# Designing a minibinder for a Chitinophagaceae inorganic diphosphatase

The target is an inorganic diphosphatase from Chitinophagaceae.

Target sequence: MNVSKINPYDKDLTNVLIETPKCSQNKYAYDPDRDVFCLKKTLPLGMMFPFDFGFIPGTKGEDGDPLDVLVILEGPVYPGCIIPCRLLGVLEARQQEKGEKAIRNDRLVAVADCSVIYRSVTKIKELSESMVAEIERFFIDYNKAEGRVFKPLRWAGIKAAEKIIAKGTVGNNPK

Starting binder: SEELRERMEKIPADWYEDIKTVEEAAEVYQILLKAGLYDVAQAFAYLVRRRLVASAPPELREEVRRRLEEAFRKAEEARR

Predicted starting complex, target first:
Amino acid sequence: MNVSKINPYDKDLTNVLIETPKCSQNKYAYDPDRDVFCLKKTLPLGMMFPFDFGFIPGTKGEDGDPLDVLVILEGPVYPGCIIPCRLLGVLEARQQEKGEKAIRNDRLVAVADCSVIYRSVTKIKELSESMVAEIERFFIDYNKAEGRVFKPLRWAGIKAAEKIIAKGTVGNNPK
Amino acid sequence: SEELRERMEKIPADWYEDIKTVEEAAEVYQILLKAGLYDVAQAFAYLVRRRLVASAPPELREEVRRRLEEAFRKAEEARR
């Protein structure tokens, strides 16, 4: 597999490489040095990812890692699979390690193009209040278990997500 | 092309929104491809397509998609 060679875009779709499946108590991450997916950590009992979680290949955020995407889909997808997605928006947030300065830690949000249940969802505002709350609770609790504070700031639409993708490809003008 | 990438890094992240026509999009795409900035070109094509289609009247959106696909394909062929 050569993740750096994957074209992450196909017309209106974004290809998301999945690391951690929906409902997983385990978090997996791609190890580019060994070109495999590794078990990174196990979540506390009863805690699991609410949706598939992955990244857009070939992107880099300000932290040097690819842009993270939460993919809305009925069932789990294996680590290493590509999901063609319709981009919805972004959960803008900050993350703070104990004793450290807070940094932005946004999560792109997309819906799998093949989804039956979610096929009519085209806008971030169409996500139910309960789904939004569940996703926020997960990231807050997940980060707290890791000794970090995760603070949701806002759910922004497609134009904000597109700007994040643009910044994650060309590089960062702000210092 | 490293010089061009450095210059691109100084441009606001939403620069692709300044592109208003299929012809402008094709020109920029071709420039990026010829400069060897393939990752930037791929993202640009994705982003500009979405903005141009969204800004078009609904009845013309499929035509805009078709024109962009043809223009990008021609630019890819011209790169050789």

All structures and binding effects here come from computation, not from measurement.

## Candidate 1

Problem: How does the binder fare with phenylalanine in place of Arg49 and isoleucine in place of Arg51, both in helix 4?

Solution: It is predicted to bind far worse and has no reliable pose. The two arginines form salt bridges with target Asp12 and Glu162, respectively, which hydrophobic side chains cannot replace. The starting design remains the template.

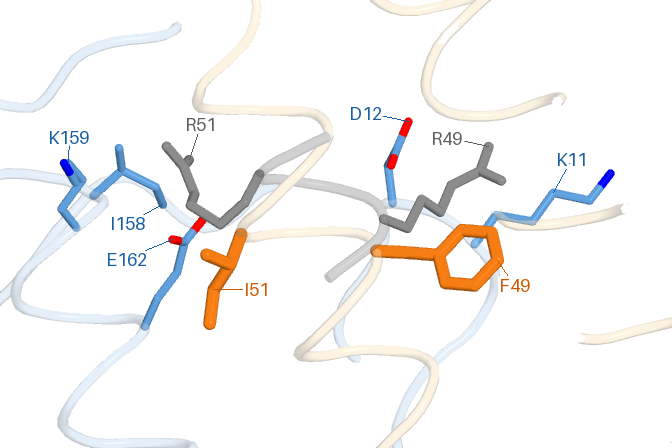
Phe49 and Ile51 near target Lys11, Asp12, Lys159 and Glu162, with old side chains gray, new ones orange and target residues blue. Throughout, dashed lines are the polar contacts of just the one model drawn; some don't hold up in repeat predictions, and the text doesn't count them.

## Candidate 2

Problem: What follows from methionine in place of Glu9 in helix 1 and glutamate in place of Arg50?

Solution: The calculation strongly disfavors the pair and cannot place the binder reliably. Glu9 only grazes the target, but Arg50 pairs with target Glu162 and hydrogen-bonds to the backbone of target Asp12. Reversing its charge probably creates repulsion.

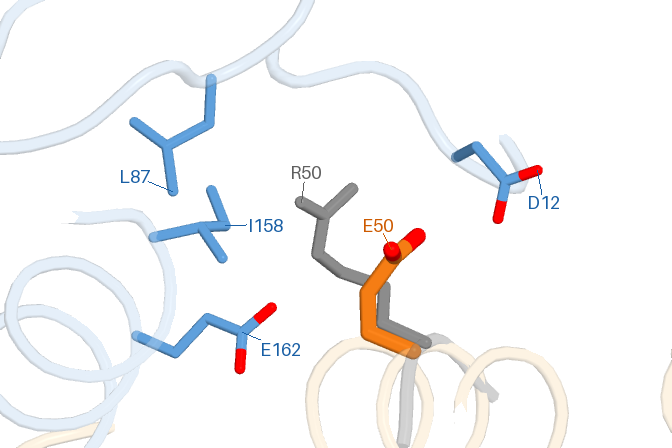
Glu50 overlaid on the earlier pose, near target Asp12, Ile158 and Glu162.

## Candidate 3

Problem: What about histidine in place of Glu9, with asparagine in place of Gln42 in helix 4?

Solution: This candidate is predicted to bind better and becomes the template. His9 gains a backbone-to-backbone hydrogen bond with target Asn173, while the shorter Asn42 still rests against target Asn7. Binder Ala13 and Asp14 lose their contacts with target Lys167 and Lys163. The new bond may compensate, but neither edit can be credited alone.

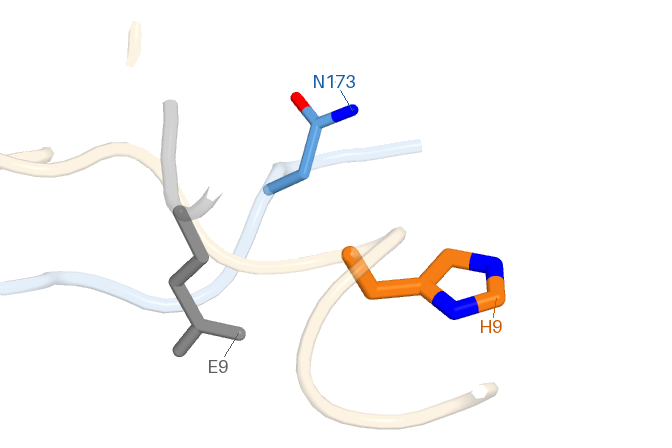
Histidine in place of Glu9, beside target Asn173.

## Candidate 4

Problem: Can helix 4 take arginine in place of Leu47 and histidine in place of Arg49?

Solution: Predicted binding is far worse, with no dependable pose. Leu47 nestles against target Glu162, Ile165 and Ala166, a partly nonpolar patch that probably suits arginine poorly. Histidine, short and mostly neutral, is unlikely to preserve the salt bridge to target Asp12.

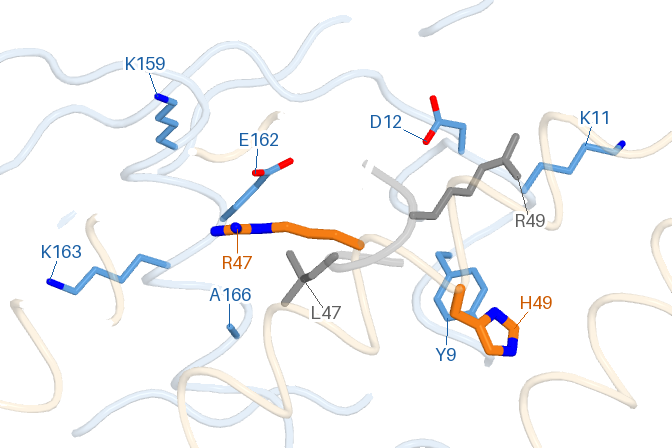
Arg47 and His49 near target Lys11, Asp12, Glu162 and Ala166.

## Candidate 5

Problem: What happens with methionine in place of Pro12 in helix 2 and phenylalanine in place of Leu37 in a loop?

Solution: The pair is disfavored by the calculation. Met12 settles against target Ala166, which proline only brushes. However, Leu37's packing on target Gly171 and Asn172 gives way to Phe37's faint touch on Asn173, a loss that may outweigh the gain.

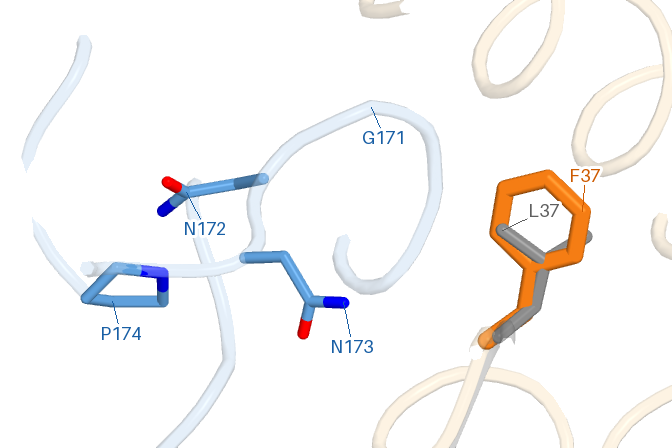
Phe37 beside the target loop from Gly171 to Pro174.

## Candidate 6

Problem: How do lysine in place of Ile11, in the loop before helix 2, and tyrosine in place of Pro12 compare with the template?

Solution: They are predicted to bind worse. Ile11's backbone hydrogen bond to target Gly171 disappears, and neither new residue holds a lasting contact. These long or bulky side chains may fit poorly here.

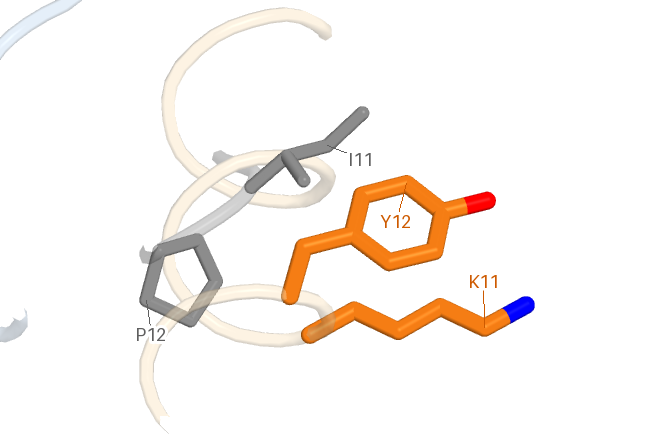
The binder's Lys11 and Tyr12, with no target residue near enough to draw.

## Candidate 7

Problem: What is the effect of glutamine in place of Glu17 in helix 2 and serine in place of Ala43 in helix 4?

Solution: The calculation strongly disfavors them. Ser43 keeps alanine's packing on target Tyr9 and Thr169 and adds hydrogen bonds to both, while position 17 still just grazes target Lys163. Binder Tyr16 does lose target Ala166, but the contacts hardly explain so large a drop.

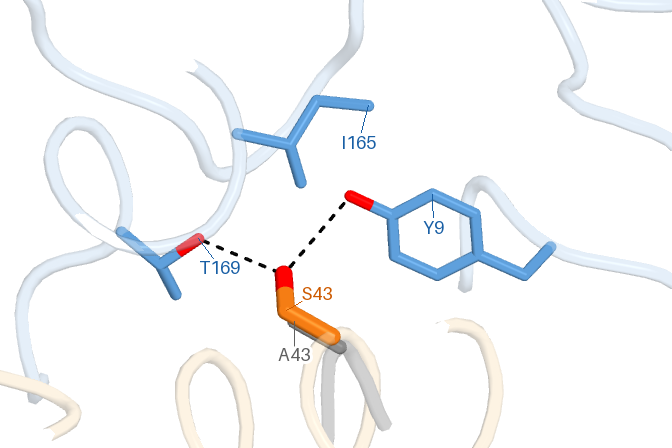
Ser43 near target Tyr9, Ile165 and Thr169.

## Candidate 8

Problem: How does helix 2 respond to methionine in place of Asp14 and phenylalanine in place of Tyr16?

Solution: Predicted binding is worse. Met14 turns a glancing contact with target Ala166 into packing, and Phe16 keeps that alanine while adding target Glu162. These added contacts leave the decline unexplained.

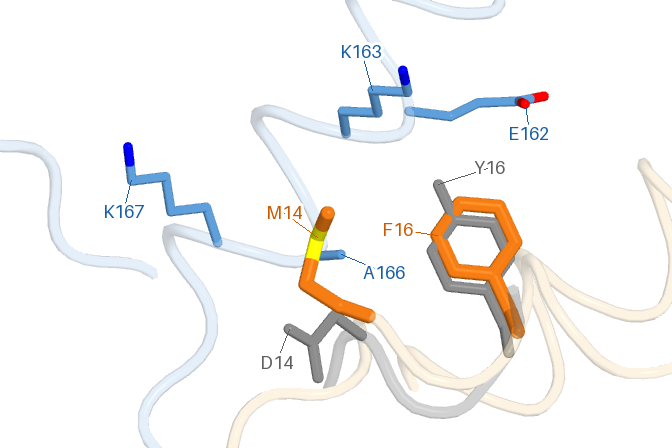
Met14 and Phe16 near target Glu162, Lys163, Ala166 and Lys167.

## Candidate 9

Problem: What about glutamine in place of Asp39 and tyrosine in place of Leu47, both in helix 4?

Solution: This binder is predicted to bind far worse, and its placement is uncertain. Asp39 only skims target Gly58 and Thr169. Tyrosine, like arginine earlier, may be too large for leucine's seat against target Ile165 and Ala166.

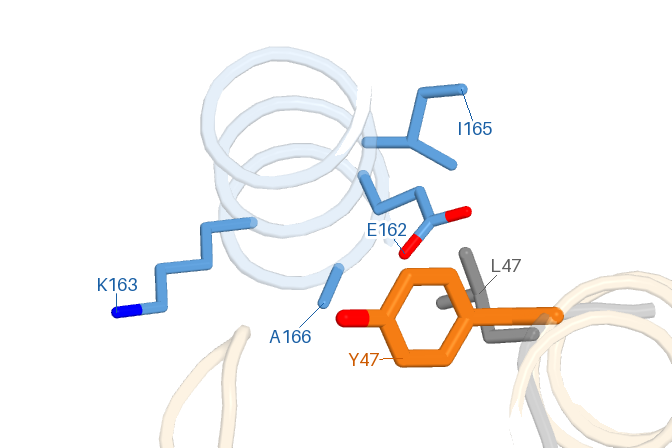
Tyr47 overlaid on the earlier pose, near target Glu162, Ile165 and Ala166.

## Candidate 10

Problem: What comes of methionine in place of the loop residue Lys10 and phenylalanine in place of Arg65 in helix 5?

Solution: Together they are strongly disfavored by the calculation. Met10 gives up lysine's packing on target Val170. Phe65 leans on target Lys11 but cannot keep the salt bridge to target Asp12, and binder Arg49 loses its bridge too. Stripping that aspartate of both partners is probably costly.

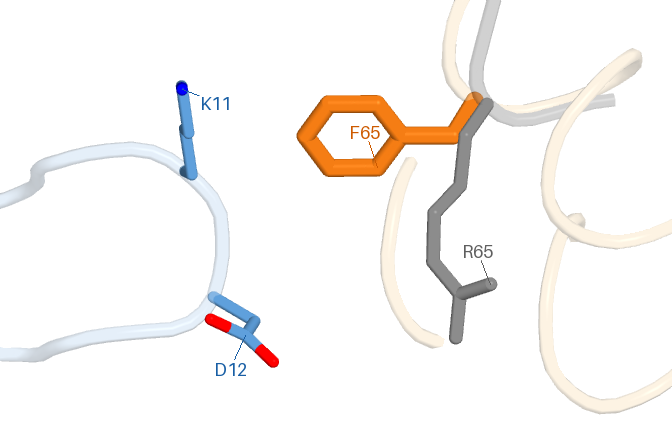
Phe65 beside target Lys11 and Asp12.

## Candidate 11

Problem: How does the binder do with aspartate in place of Pro12 and leucine in place of Glu69 in helix 5?

Solution: Far worse binding is predicted, and no trustworthy pose emerges. Leucine cannot reproduce Glu69's salt bridge to target Lys11. The new aspartate would also bring a charge near target Ala166, Thr169 and Val170, which offer no opposite charge.

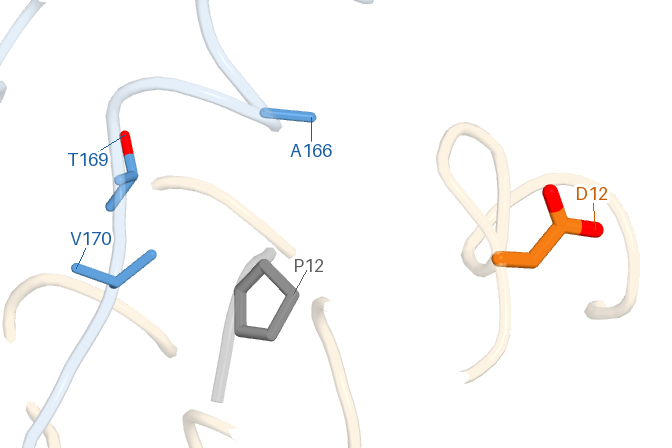
The binder's Asp12 overlaid on the earlier pose, near target Ala166, Thr169 and Val170.

## Candidate 12

Problem: What changes with histidine in place of Ile11 and leucine in place of Asp39?

Solution: The calculation strongly disfavors this candidate and finds no convincing pose. In the template, Ile11 bonds to target Gly171 through its backbone and Asp39 makes little contact. The ring may crowd the target loop, but the cause is unclear.

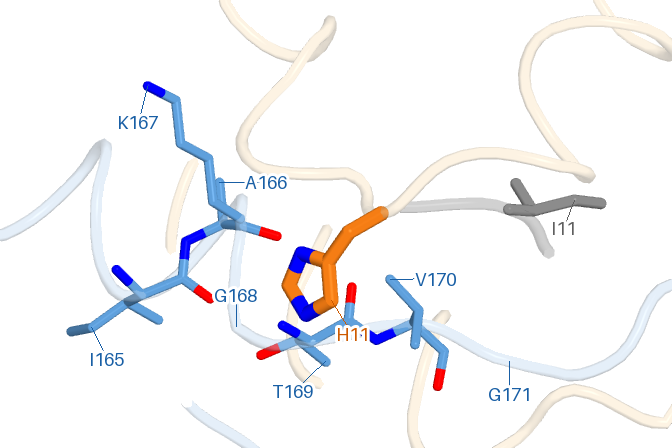
His11 overlaid on the earlier pose, beside target residues Ile165 to Gly171.

## Candidate 13

Problem: What results from serine in place of Ile11 and methionine in place of Pro12?

Solution: The pair is favored by the calculation and becomes the template. Ser11 loses the backbone bond to target Gly171, but Met12 lies against target Ala166 and Thr169. Binder Ala13 packs on target Lys167, Glu17 bridges to target Lys163, and Arg50 meets target Ile158. Since Met12 also appears in the disfavored candidate 5, its value seems to depend on accompanying edits.

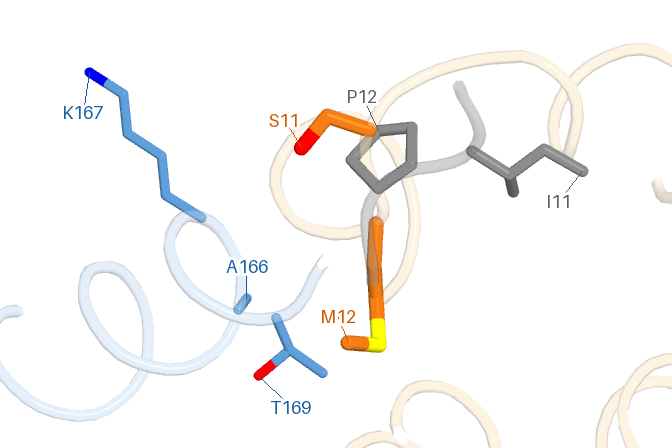
Ser11 and Met12 near target Ala166, Lys167 and Thr169.

## Candidate 14

Problem: How does this template take aspartate in place of Ala35 in helix 3 and phenylalanine in place of Arg49?

Solution: It is predicted to bind worse. Asp35 loses alanine's light touch on target Asn173. Phe49 still contacts target Lys11, but the salt bridge to target Asp12 goes, as does binder Arg50's hydrogen bond to that residue's backbone. This again suggests that charge matters at position 49.

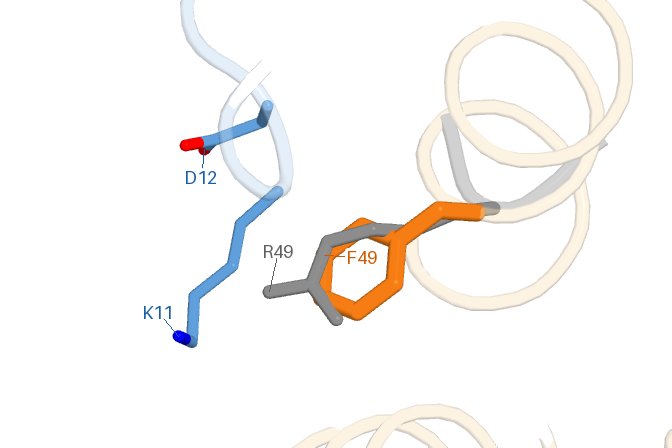
Phe49 beside target Lys11 and Asp12.

## Candidate 15

Problem: What do lysine in place of Met12 and threonine in place of Glu17 do?

Solution: Predicted binding falls sharply. Methionine's packing on target Ala166 and Thr169 vanishes, along with the salt bridge to target Lys163, and binder Leu37 leaves target Gly171. Helix 2 appears to lose both a nonpolar and a charged anchor.

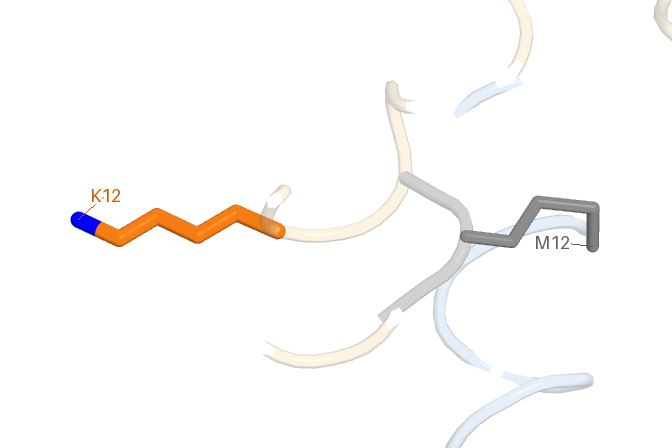
The binder's Lys12, with no target residue near enough to draw.

## Candidate 16

Problem: What about glycine in place of Ser11 and isoleucine in place of Val40 in helix 4?

Solution: Predicted binding is about the same, so the template stays. Gly11, like serine, only brushes the target. The larger Ile40 fits more closely against target Thr169, Val170 and Gly171, but binder Leu37 loses Gly171, so the changes may cancel.

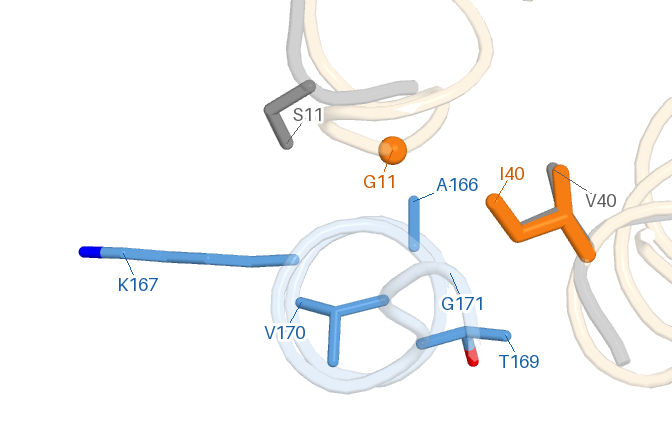
Gly11 and Ile40 near target Ala166, Thr169, Val170 and Gly171.

## The resulting design

Candidate 13 is the best overall, carrying His9, Ser11, Met12 and Asn42. It has a confidently modelled interface and is predicted to bind better than the start.

Final binder: SEELRERMHKSMADWYEDIKTVEEAAEVYQILLKAGLYDVANAFAYLVRRRLVASAPPELREEVRRRLEEAFRKAEEARR

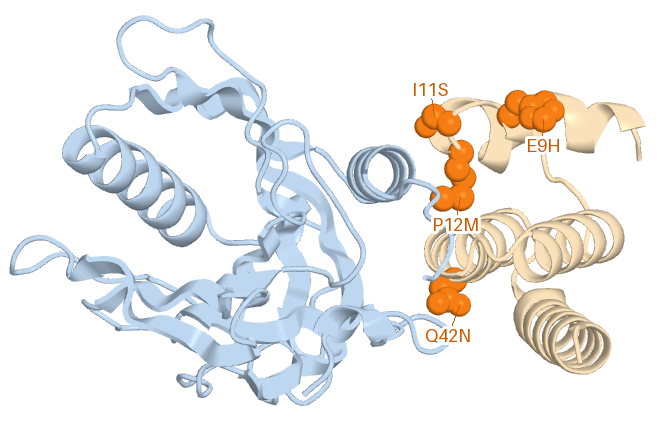
The final complex, with the target pale blue, the binder pale orange and side chains changed from the start as orange spheres.

## What this target wants

Because the edits come in pairs, preferences at single positions are inferences.

The predictions favor complementary charges: binder Arg49 for target Asp12, Arg50 for Glu162, Glu69 for Lys11 and Glu17 for Lys163. They also favor keeping Arg65, which bridges to target Asp12 in earlier templates.

Around target Ile165, Ala166 and Thr169, they favor nonpolar side chains of modest bulk: binder Leu47, Ala43 and Met12, the last beside a small residue at position 11. Binder Tyr16 also covers target Ala166, and Leu37 rests on target Gly171. Binder Asn42 and Tyr46 combine packing with hydrogen bonds, to target Asn7 and Thr14 respectively.

The predictions argue against neutralizing or reversing the paired charges, placing a charge at binder position 12, or putting larger side chains at positions 11, 37 and 47. Extra contacts alone do not guarantee better predicted binding.